# Replacements in a nanobody against an HTH cro/C1-type domain-containing protein

The target was an HTH cro/C1-type domain-containing protein.

Target sequence: MNNENLSISYNKLWKLLIDRGMKKKELQEASGISAASIAKLGRNGNVTTDILLKICGALHCNISDILEIKR

Starting nanobody: QLQLVESGGGLVQAGGSLRLSCTASGRATAMGWFRQGPGKEREFVARIYVYSGKTYYADSVKGRFTISRDNAKNTLYLQMNSLKSEDTAVYYCAAKTYGVRPGKYEYESWGKGTRVTVSS

All structures and binding outcomes here were computed, with no affinity measurements behind them.

## Trial 1: p.Tyr98Thr

Nanobody Tyr98 rested against target Arg20 and Met22. Its replacement with threonine was predicted to be damaging. No reliable pose emerged, but a short side chain probably could not cover the same surface.

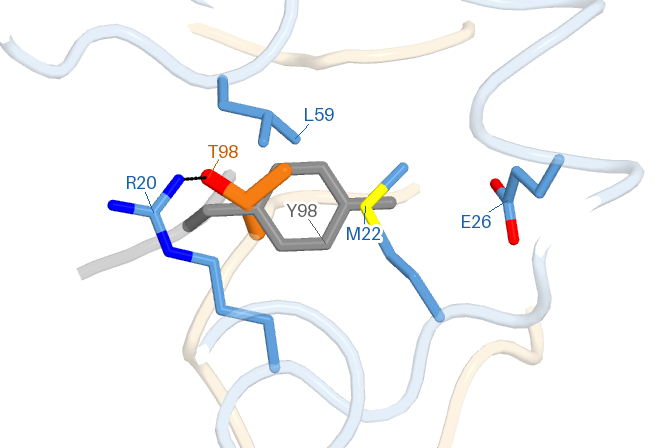
The p.Tyr98Thr site, with the old side chain gray, the new one orange, and target Arg20, Met22 and Glu26 blue. Each close-up shows one of several predicted models, with close polar atoms joined by dashes; some don't hold up in repeat predictions, and the text doesn't count them.

## Trial 2: p.Ser52Asn

Nanobody Ser52 hydrogen-bonded to the target backbone at Glu29 and Ala30. Asparagine came out far behind in the prediction. The complex could not be placed with confidence; this close approach may leave little spare room.

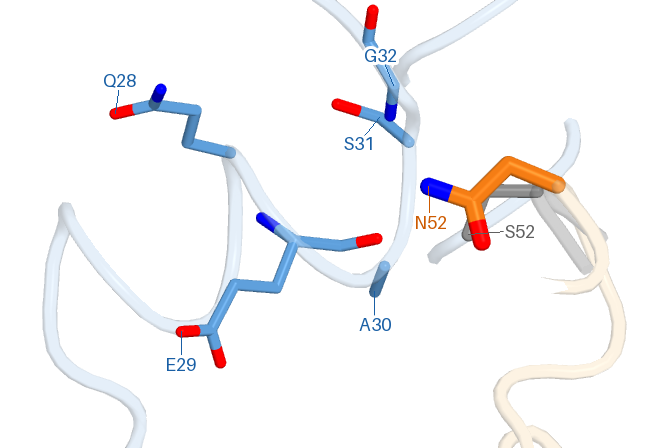
The p.Ser52Asn variant laid onto the baseline pose, beside target Glu29, Ala30 and Ser31.

## Trial 3: p.Tyr49Leu

Nanobody Tyr49 lay across target Glu26, Glu29 and Ala30, hydrogen-bonding to Glu29. Leucine was expected to hurt badly. Its pose was uncertain, but losing both the flat ring and the hydroxyl was a plausible cause.

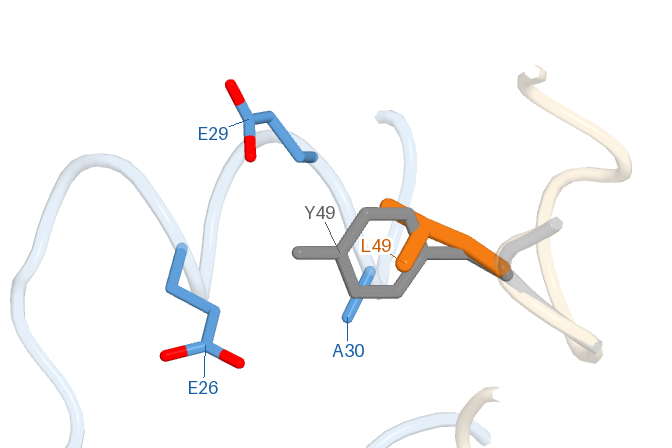
The p.Tyr49Leu variant laid onto the baseline pose, with target Glu26, Glu29 and Ala30.

## Trial 4: p.Ser52His

Histidine replaced the serine that gripped the backbone of target Glu29 and Ala30. It was inferior by the score and gave no dependable pose. Like asparagine, it can form hydrogen bonds, so size seemed the likelier problem.

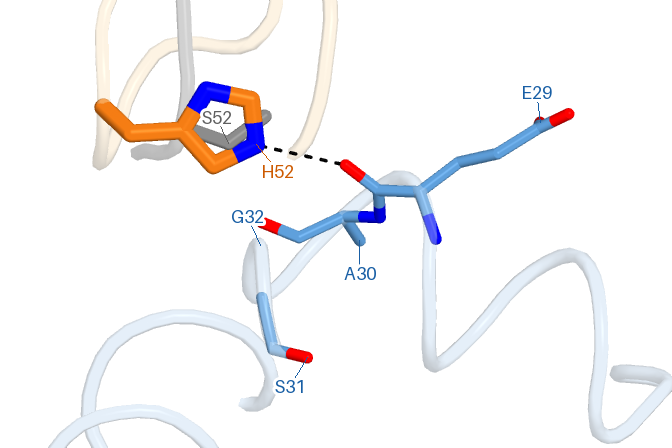
The p.Ser52His site beside target Glu29 through Gly32.

## Trial 5: p.Glu106Gln

Nanobody Glu106 had no persistent target contact. Glutamine was predicted to be tolerated, without gain, so the starting design remained the baseline. The amide found no partner either, suggesting that this charge mattered little.

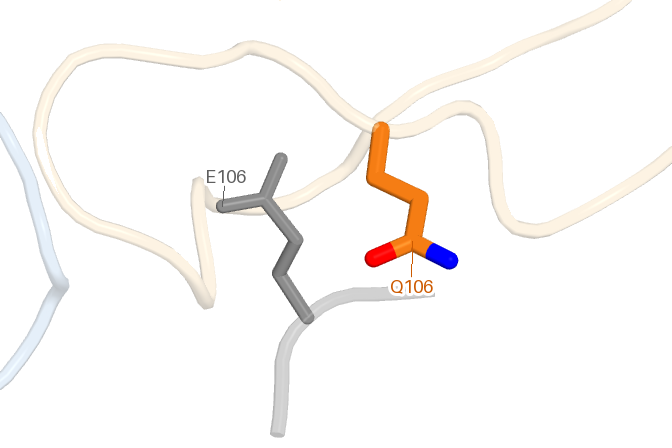
The p.Glu106Gln site, with the old nanobody laid onto the new pose and no target residue nearby.

## Trial 6: p.Lys54Asn and p.Glu106Ser

Nanobody Lys54 leaned on target Glu29, while nanobody Glu106 was unengaged. The pair came out ahead in the prediction and became the baseline. Asn54 hydrogen-bonded to the backbone of target Glu29, nanobody Ser52 gained a bond to that of target Ala30, and Ser106 stayed free. Better backbone recognition may explain the gain, though neither replacement was tested alone.

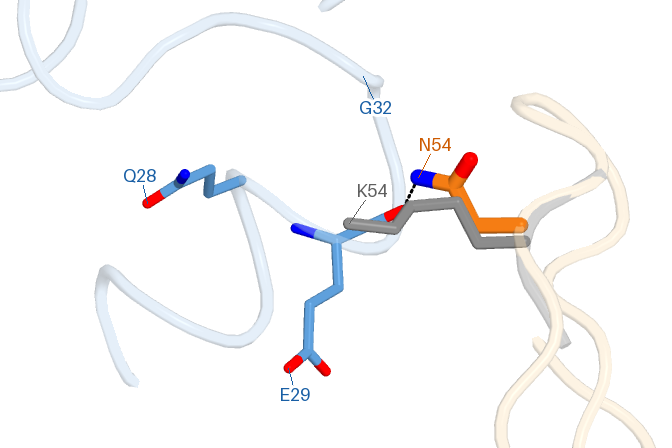
The p.Lys54Asn site with target Gln28, Glu29 and Gly32.

## Trial 7: p.Arg27Gln and p.Tyr51Trp

Nanobody Arg27 grazed target His60, and Tyr51 lay against target Lys54, Gly57 and Ala58. Together the replacements were expected to hurt. Gln27 held no contact, and Trp51 exchanged target Lys54 for Ser31. The larger ring may have fitted this helix less well, but either change could have been responsible.

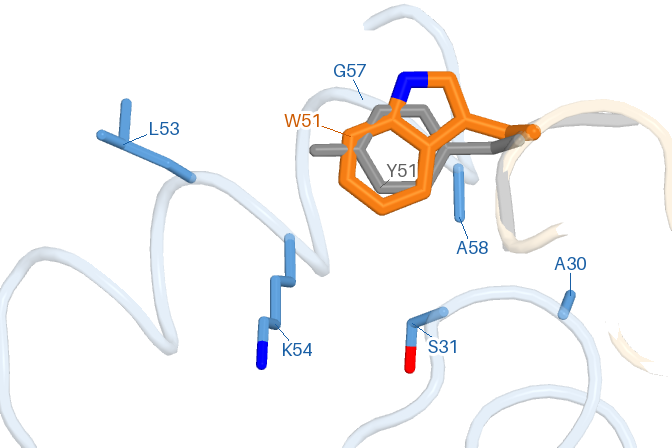
The p.Tyr51Trp site among target Ser31, Lys54, Gly57 and Ala58.

## Trial 8: p.Gly99Lys

Nanobody Gly99 made no lasting contact. Lysine left the prediction about level and was not kept. It only brushed target Asp19 and Arg20, apparently too loosely for its charge to pay off.

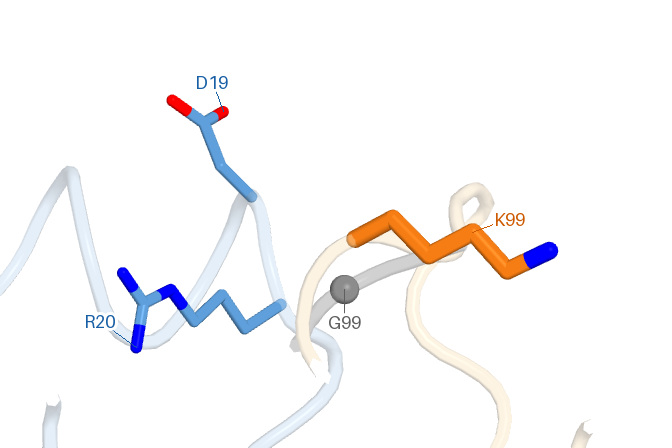
The p.Gly99Lys site near target Asp19 and Arg20.

## Trial 9: p.Pro102Arg and p.Tyr105Lys

Nanobody Pro102 sat against target Asp19, while Tyr105 touched and hydrogen-bonded to target Glu26. The combination was predicted to be advantageous and was carried forward.

Arg102 had no stable partner, and Lys105 merely skimmed target Asp19 and Arg20, so the benefit was probably indirect. Nanobody Tyr98 left target His60 for Met22 and a hydrogen bond to Glu26, which nanobody Tyr49 released. The backbone of nanobody Gly99 also bonded to target Arg20.

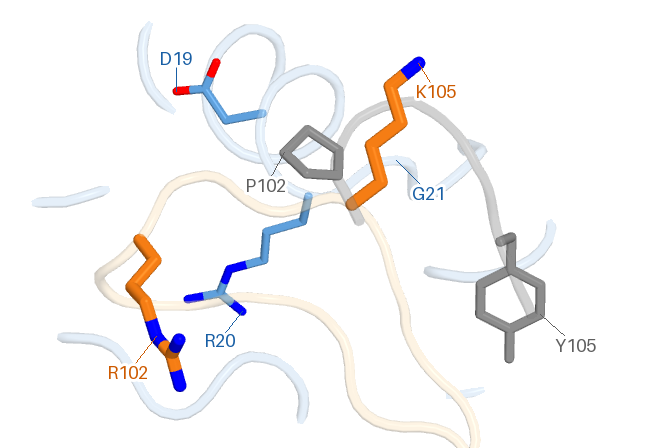
The p.Pro102Arg and p.Tyr105Lys sites near target Asp19 and Arg20, with the old nanobody laid onto the new pose.

## Trial 10: p.Thr29Ile and p.Tyr51Asp

Nanobody Thr29 lightly touched target Met22, Ala30 and Ala58; Tyr51 covered target Lys54, Gly57 and Ala58. This variant was far inferior by the score. Ile29 made only glancing contacts, Asp51 retained just target Ala58, and the pose shifted, losing the hydrogen bonds from nanobody Tyr98 and Gly99. A small carboxylate probably substituted poorly for a ring lying on a helix, although isoleucine may have contributed.

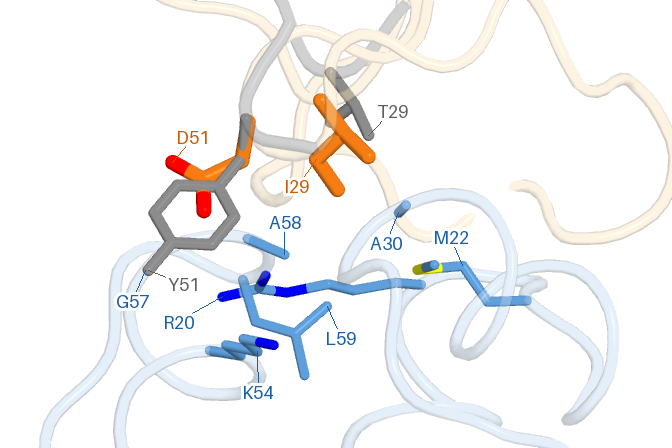
The p.Thr29Ile and p.Tyr51Asp sites with target Met22, Ala30, Lys54 and Ala58.

## Trial 11: p.Tyr98Gln

Nanobody Tyr98 now contacted target Arg20 and Met22 and hydrogen-bonded to Glu26. Glutamine was predicted to be severely damaging. It lay against target His60 instead, and nanobody Gly99 lost its backbone bond. As with threonine, polarity without a ring seemed insufficient.

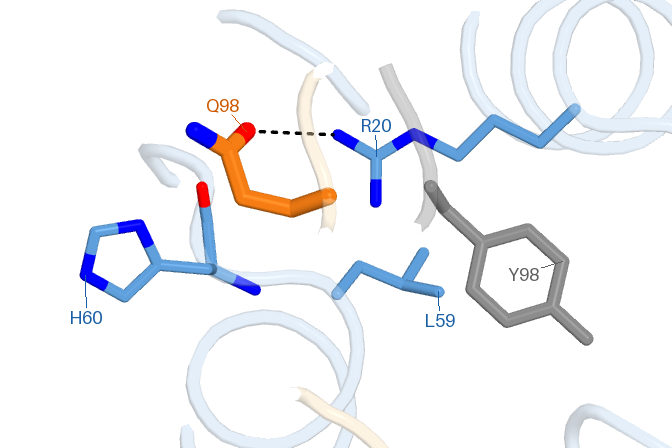
The p.Tyr98Gln site near target Arg20, Leu59 and His60, with the old nanobody laid onto the new pose.

## Trial 12: p.Tyr98Phe and p.Lys105Pro

Nanobody Tyr98 spanned target Arg20, Met22 and Glu26, while Lys105 skimmed target Asp19 and Arg20. The pair fell behind in the prediction. Phe98 kept target Arg20 but otherwise turned to Leu59 and His60, and Pro105 lost contact. The hydroxyl may have anchored the ring toward target Glu26, though proline could also have altered the loop.

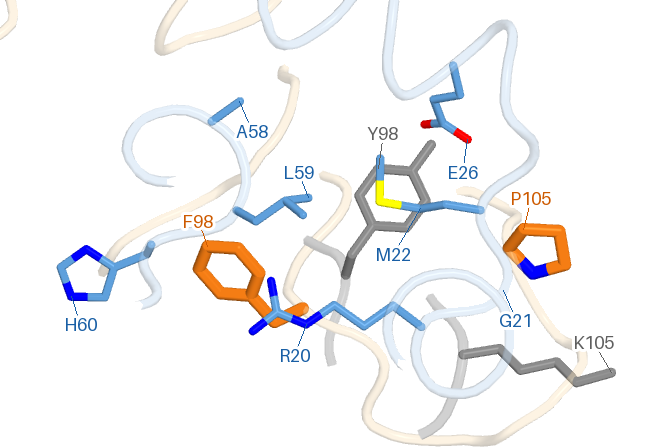
The p.Tyr98Phe and p.Lys105Pro sites with target Arg20, Met22, Glu26, Leu59 and His60.

## Trial 13: p.Ser52Phe and p.Asn54His

Nanobody Ser52 and Asn54 both bonded to the backbone of target Glu29, with the serine also engaging Ala30 and Ser31. Replacing them was expected to hurt greatly. In a shifted pose, Phe52 met target Ser31, Lys54, Gly57 and Ala58, His54 met target Gly32, and nanobody Tyr51 moved toward target His60. New interactions, including a salt bridge from nanobody Arg47 to target Glu29, apparently could not repay the lost bonds.

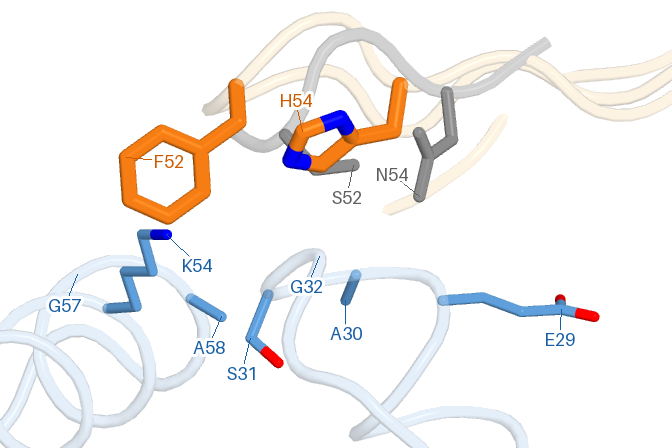
The p.Ser52Phe and p.Asn54His sites with target Glu29 through Gly32, Lys54 and Ala58.

## Trial 14: p.Arg27Tyr and p.Ser106Val

Nanobody Arg27 now rested on and hydrogen-bonded to target His60, and Ser106 grazed target Arg20. The replacements were predicted to be tolerated but were not adopted. Tyr27 stayed against target His60 and bonded to the backbone of Gly57 and Ala58. In the nanobody, Val106 was unengaged and Gly99 lost its bond, so gains and losses may have cancelled.

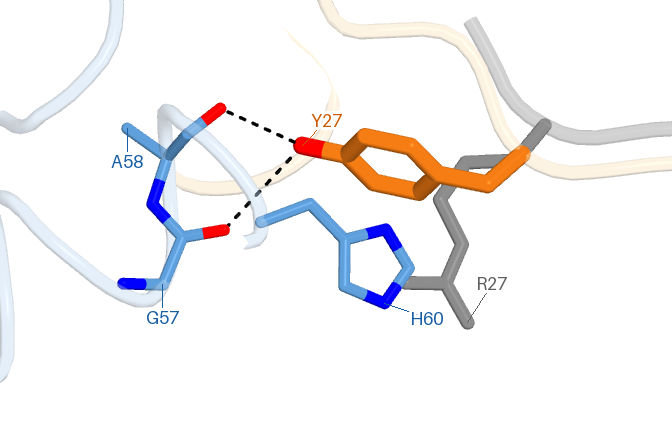
The p.Arg27Tyr site beside target Gly57, Ala58 and His60.

## Trial 15: p.Thr29Lys and p.Lys104Tyr

Both old residues made faint contacts, Thr29 with target Met22, Ala30 and Ala58, and Lys104 with target Asp19 and Arg20. The prediction put this variant far behind. Tyr104 found no partner, while Lys29 lay on target Met22 and formed a salt bridge with Glu26. Nanobody Tyr98 lost both of those residues and Arg20, which suggested competition for one site, though the lysine was not tested alone.

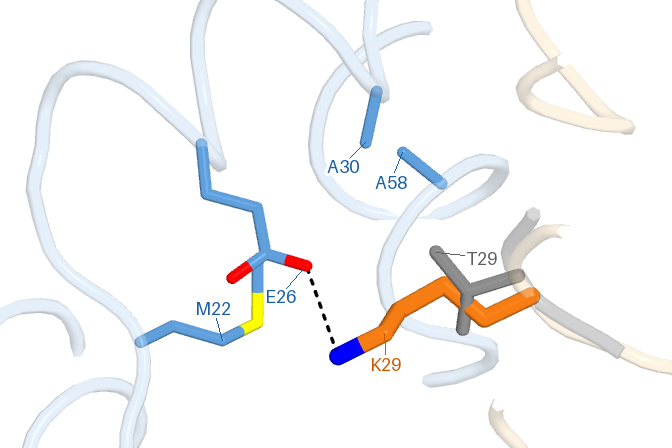
The p.Thr29Lys site with target Met22, Glu26, Ala30 and Ala58.

## Trial 16: p.Val100Ile and p.Lys105Arg

Nanobody Val100 pressed against target Arg20, and Lys105 brushed target Asp19 and Arg20. The prediction hardly moved, and the baseline stood. Ile100 just reached target Arg20, and Arg105 target Asp19, consistent with conservative changes at the rim.

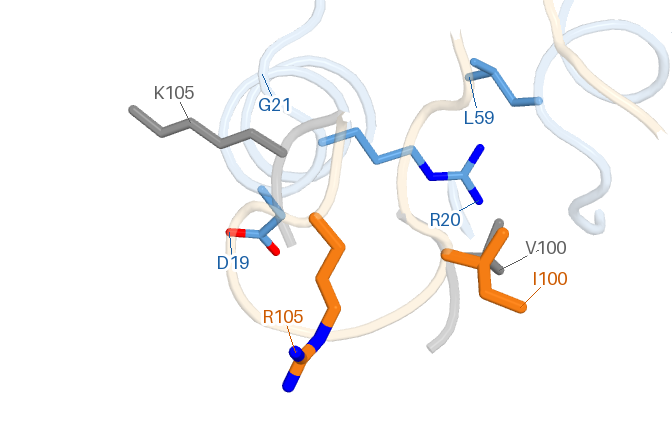
The p.Val100Ile and p.Lys105Arg sites near target Asp19, Arg20 and Leu59.

## Trial 17: p.Tyr49Gln and p.Tyr56His

Both nanobody tyrosines lay against target Glu29; Tyr49 also hydrogen-bonded to it and touched target Ala30. The double replacement was predicted to be highly damaging. No trustworthy pose was available to explain why, but the result echoed the earlier loss of Tyr49.

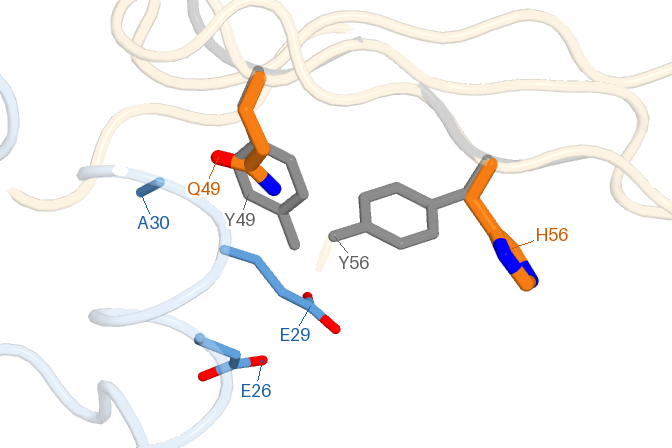
The p.Tyr49Gln and p.Tyr56His variant laid onto the baseline pose, with target Glu26, Glu29 and Ala30.

## Trial 18: p.Thr29Asp

Nanobody Thr29 was only loosely in touch with target Met22, Ala30 and Ala58. Aspartate was superior by the score and entered the baseline. It hydrogen-bonded to target His60, nanobody Tyr98 traded target Arg20 for Ala30, and nanobody Ser106 bonded to the backbone of target Arg20. The short acceptor probably helped by finding its own partner while leaving target Glu26 to the tyrosine.

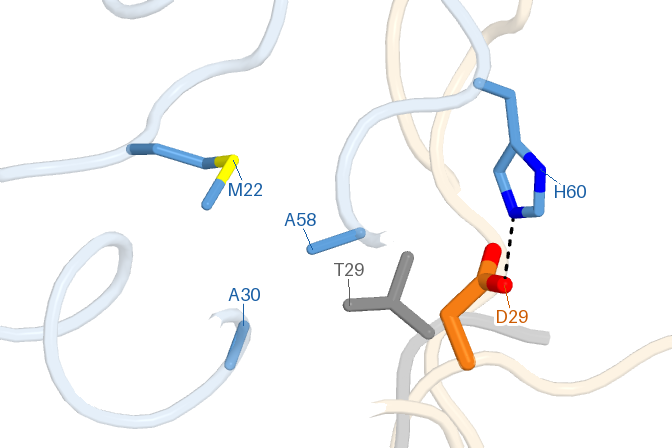
The p.Thr29Asp site with target Met22, Ala30, Ala58 and His60.

## Trial 19: p.Val100Ile

Nanobody Val100 now sat against target His60. Isoleucine was predicted to be neutral, and valine stayed. Ile100 kept that contact and bonded through its backbone to target Arg20; the contacts did not explain why this brought no gain.

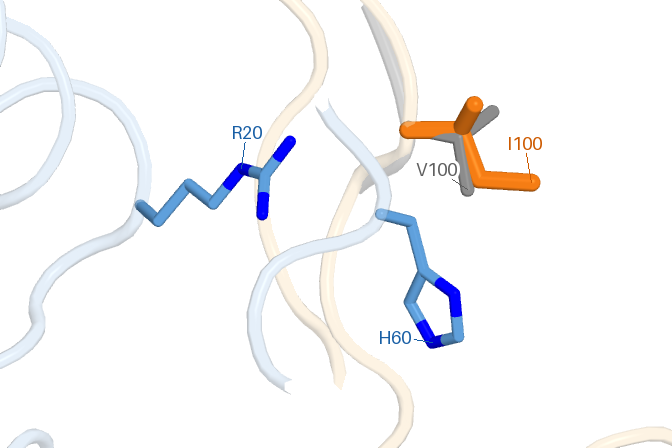
The p.Val100Ile site with target Arg20 and His60.

## The design with p.Thr29Asp, p.Lys54Asn, p.Pro102Arg, p.Tyr105Lys and p.Glu106Ser

The best design, from trial 18, came out far ahead of the start in the prediction, with a confidently modelled interface.

Final sequence: QLQLVESGGGLVQAGGSLRLSCTASGRADAMGWFRQGPGKEREFVARIYVYSGNTYYADSVKGRFTISRDNAKNTLYLQMNSLKSEDTAVYYCAAKTYGVRRGKKSYESWGKGTRVTVSS

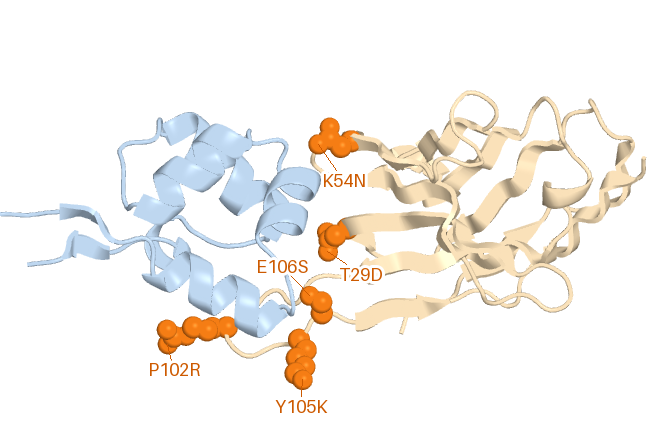
The final complex, with the target pale blue, the nanobody pale orange and the replaced side chains as orange spheres.

## What the predictions favored

The predictions favored nanobody tyrosines spread over the target's helices and an adjoining loop: Tyr49 on target Glu26, Glu29 and Ala30, Tyr51 on target Lys54, Gly57 and Ala58, and Tyr98 on target Met22, Glu26 and Ala30. The evidence was firmest for Tyr49 and Tyr98, each combining ring packing with a hydrogen bond to glutamate. Tyr51, like Tyr56 on target Glu29, was changed only in pairs, and the salt bridge from nanobody Lys96 to target Glu26 went untested.

Short polar side chains were preferred alongside the rings, with Ser52 and Asn54 on the target backbone around Glu29, and Asp29 joining Arg27 at target His60. Nanobody positions 99, 100 and 106 accepted the alternatives tried. The predictions argued against shrinking the tyrosines, enlarging Ser52, or adding contacts, even a salt bridge, at the price of displacing Tyr98 from target Met22 and Glu26.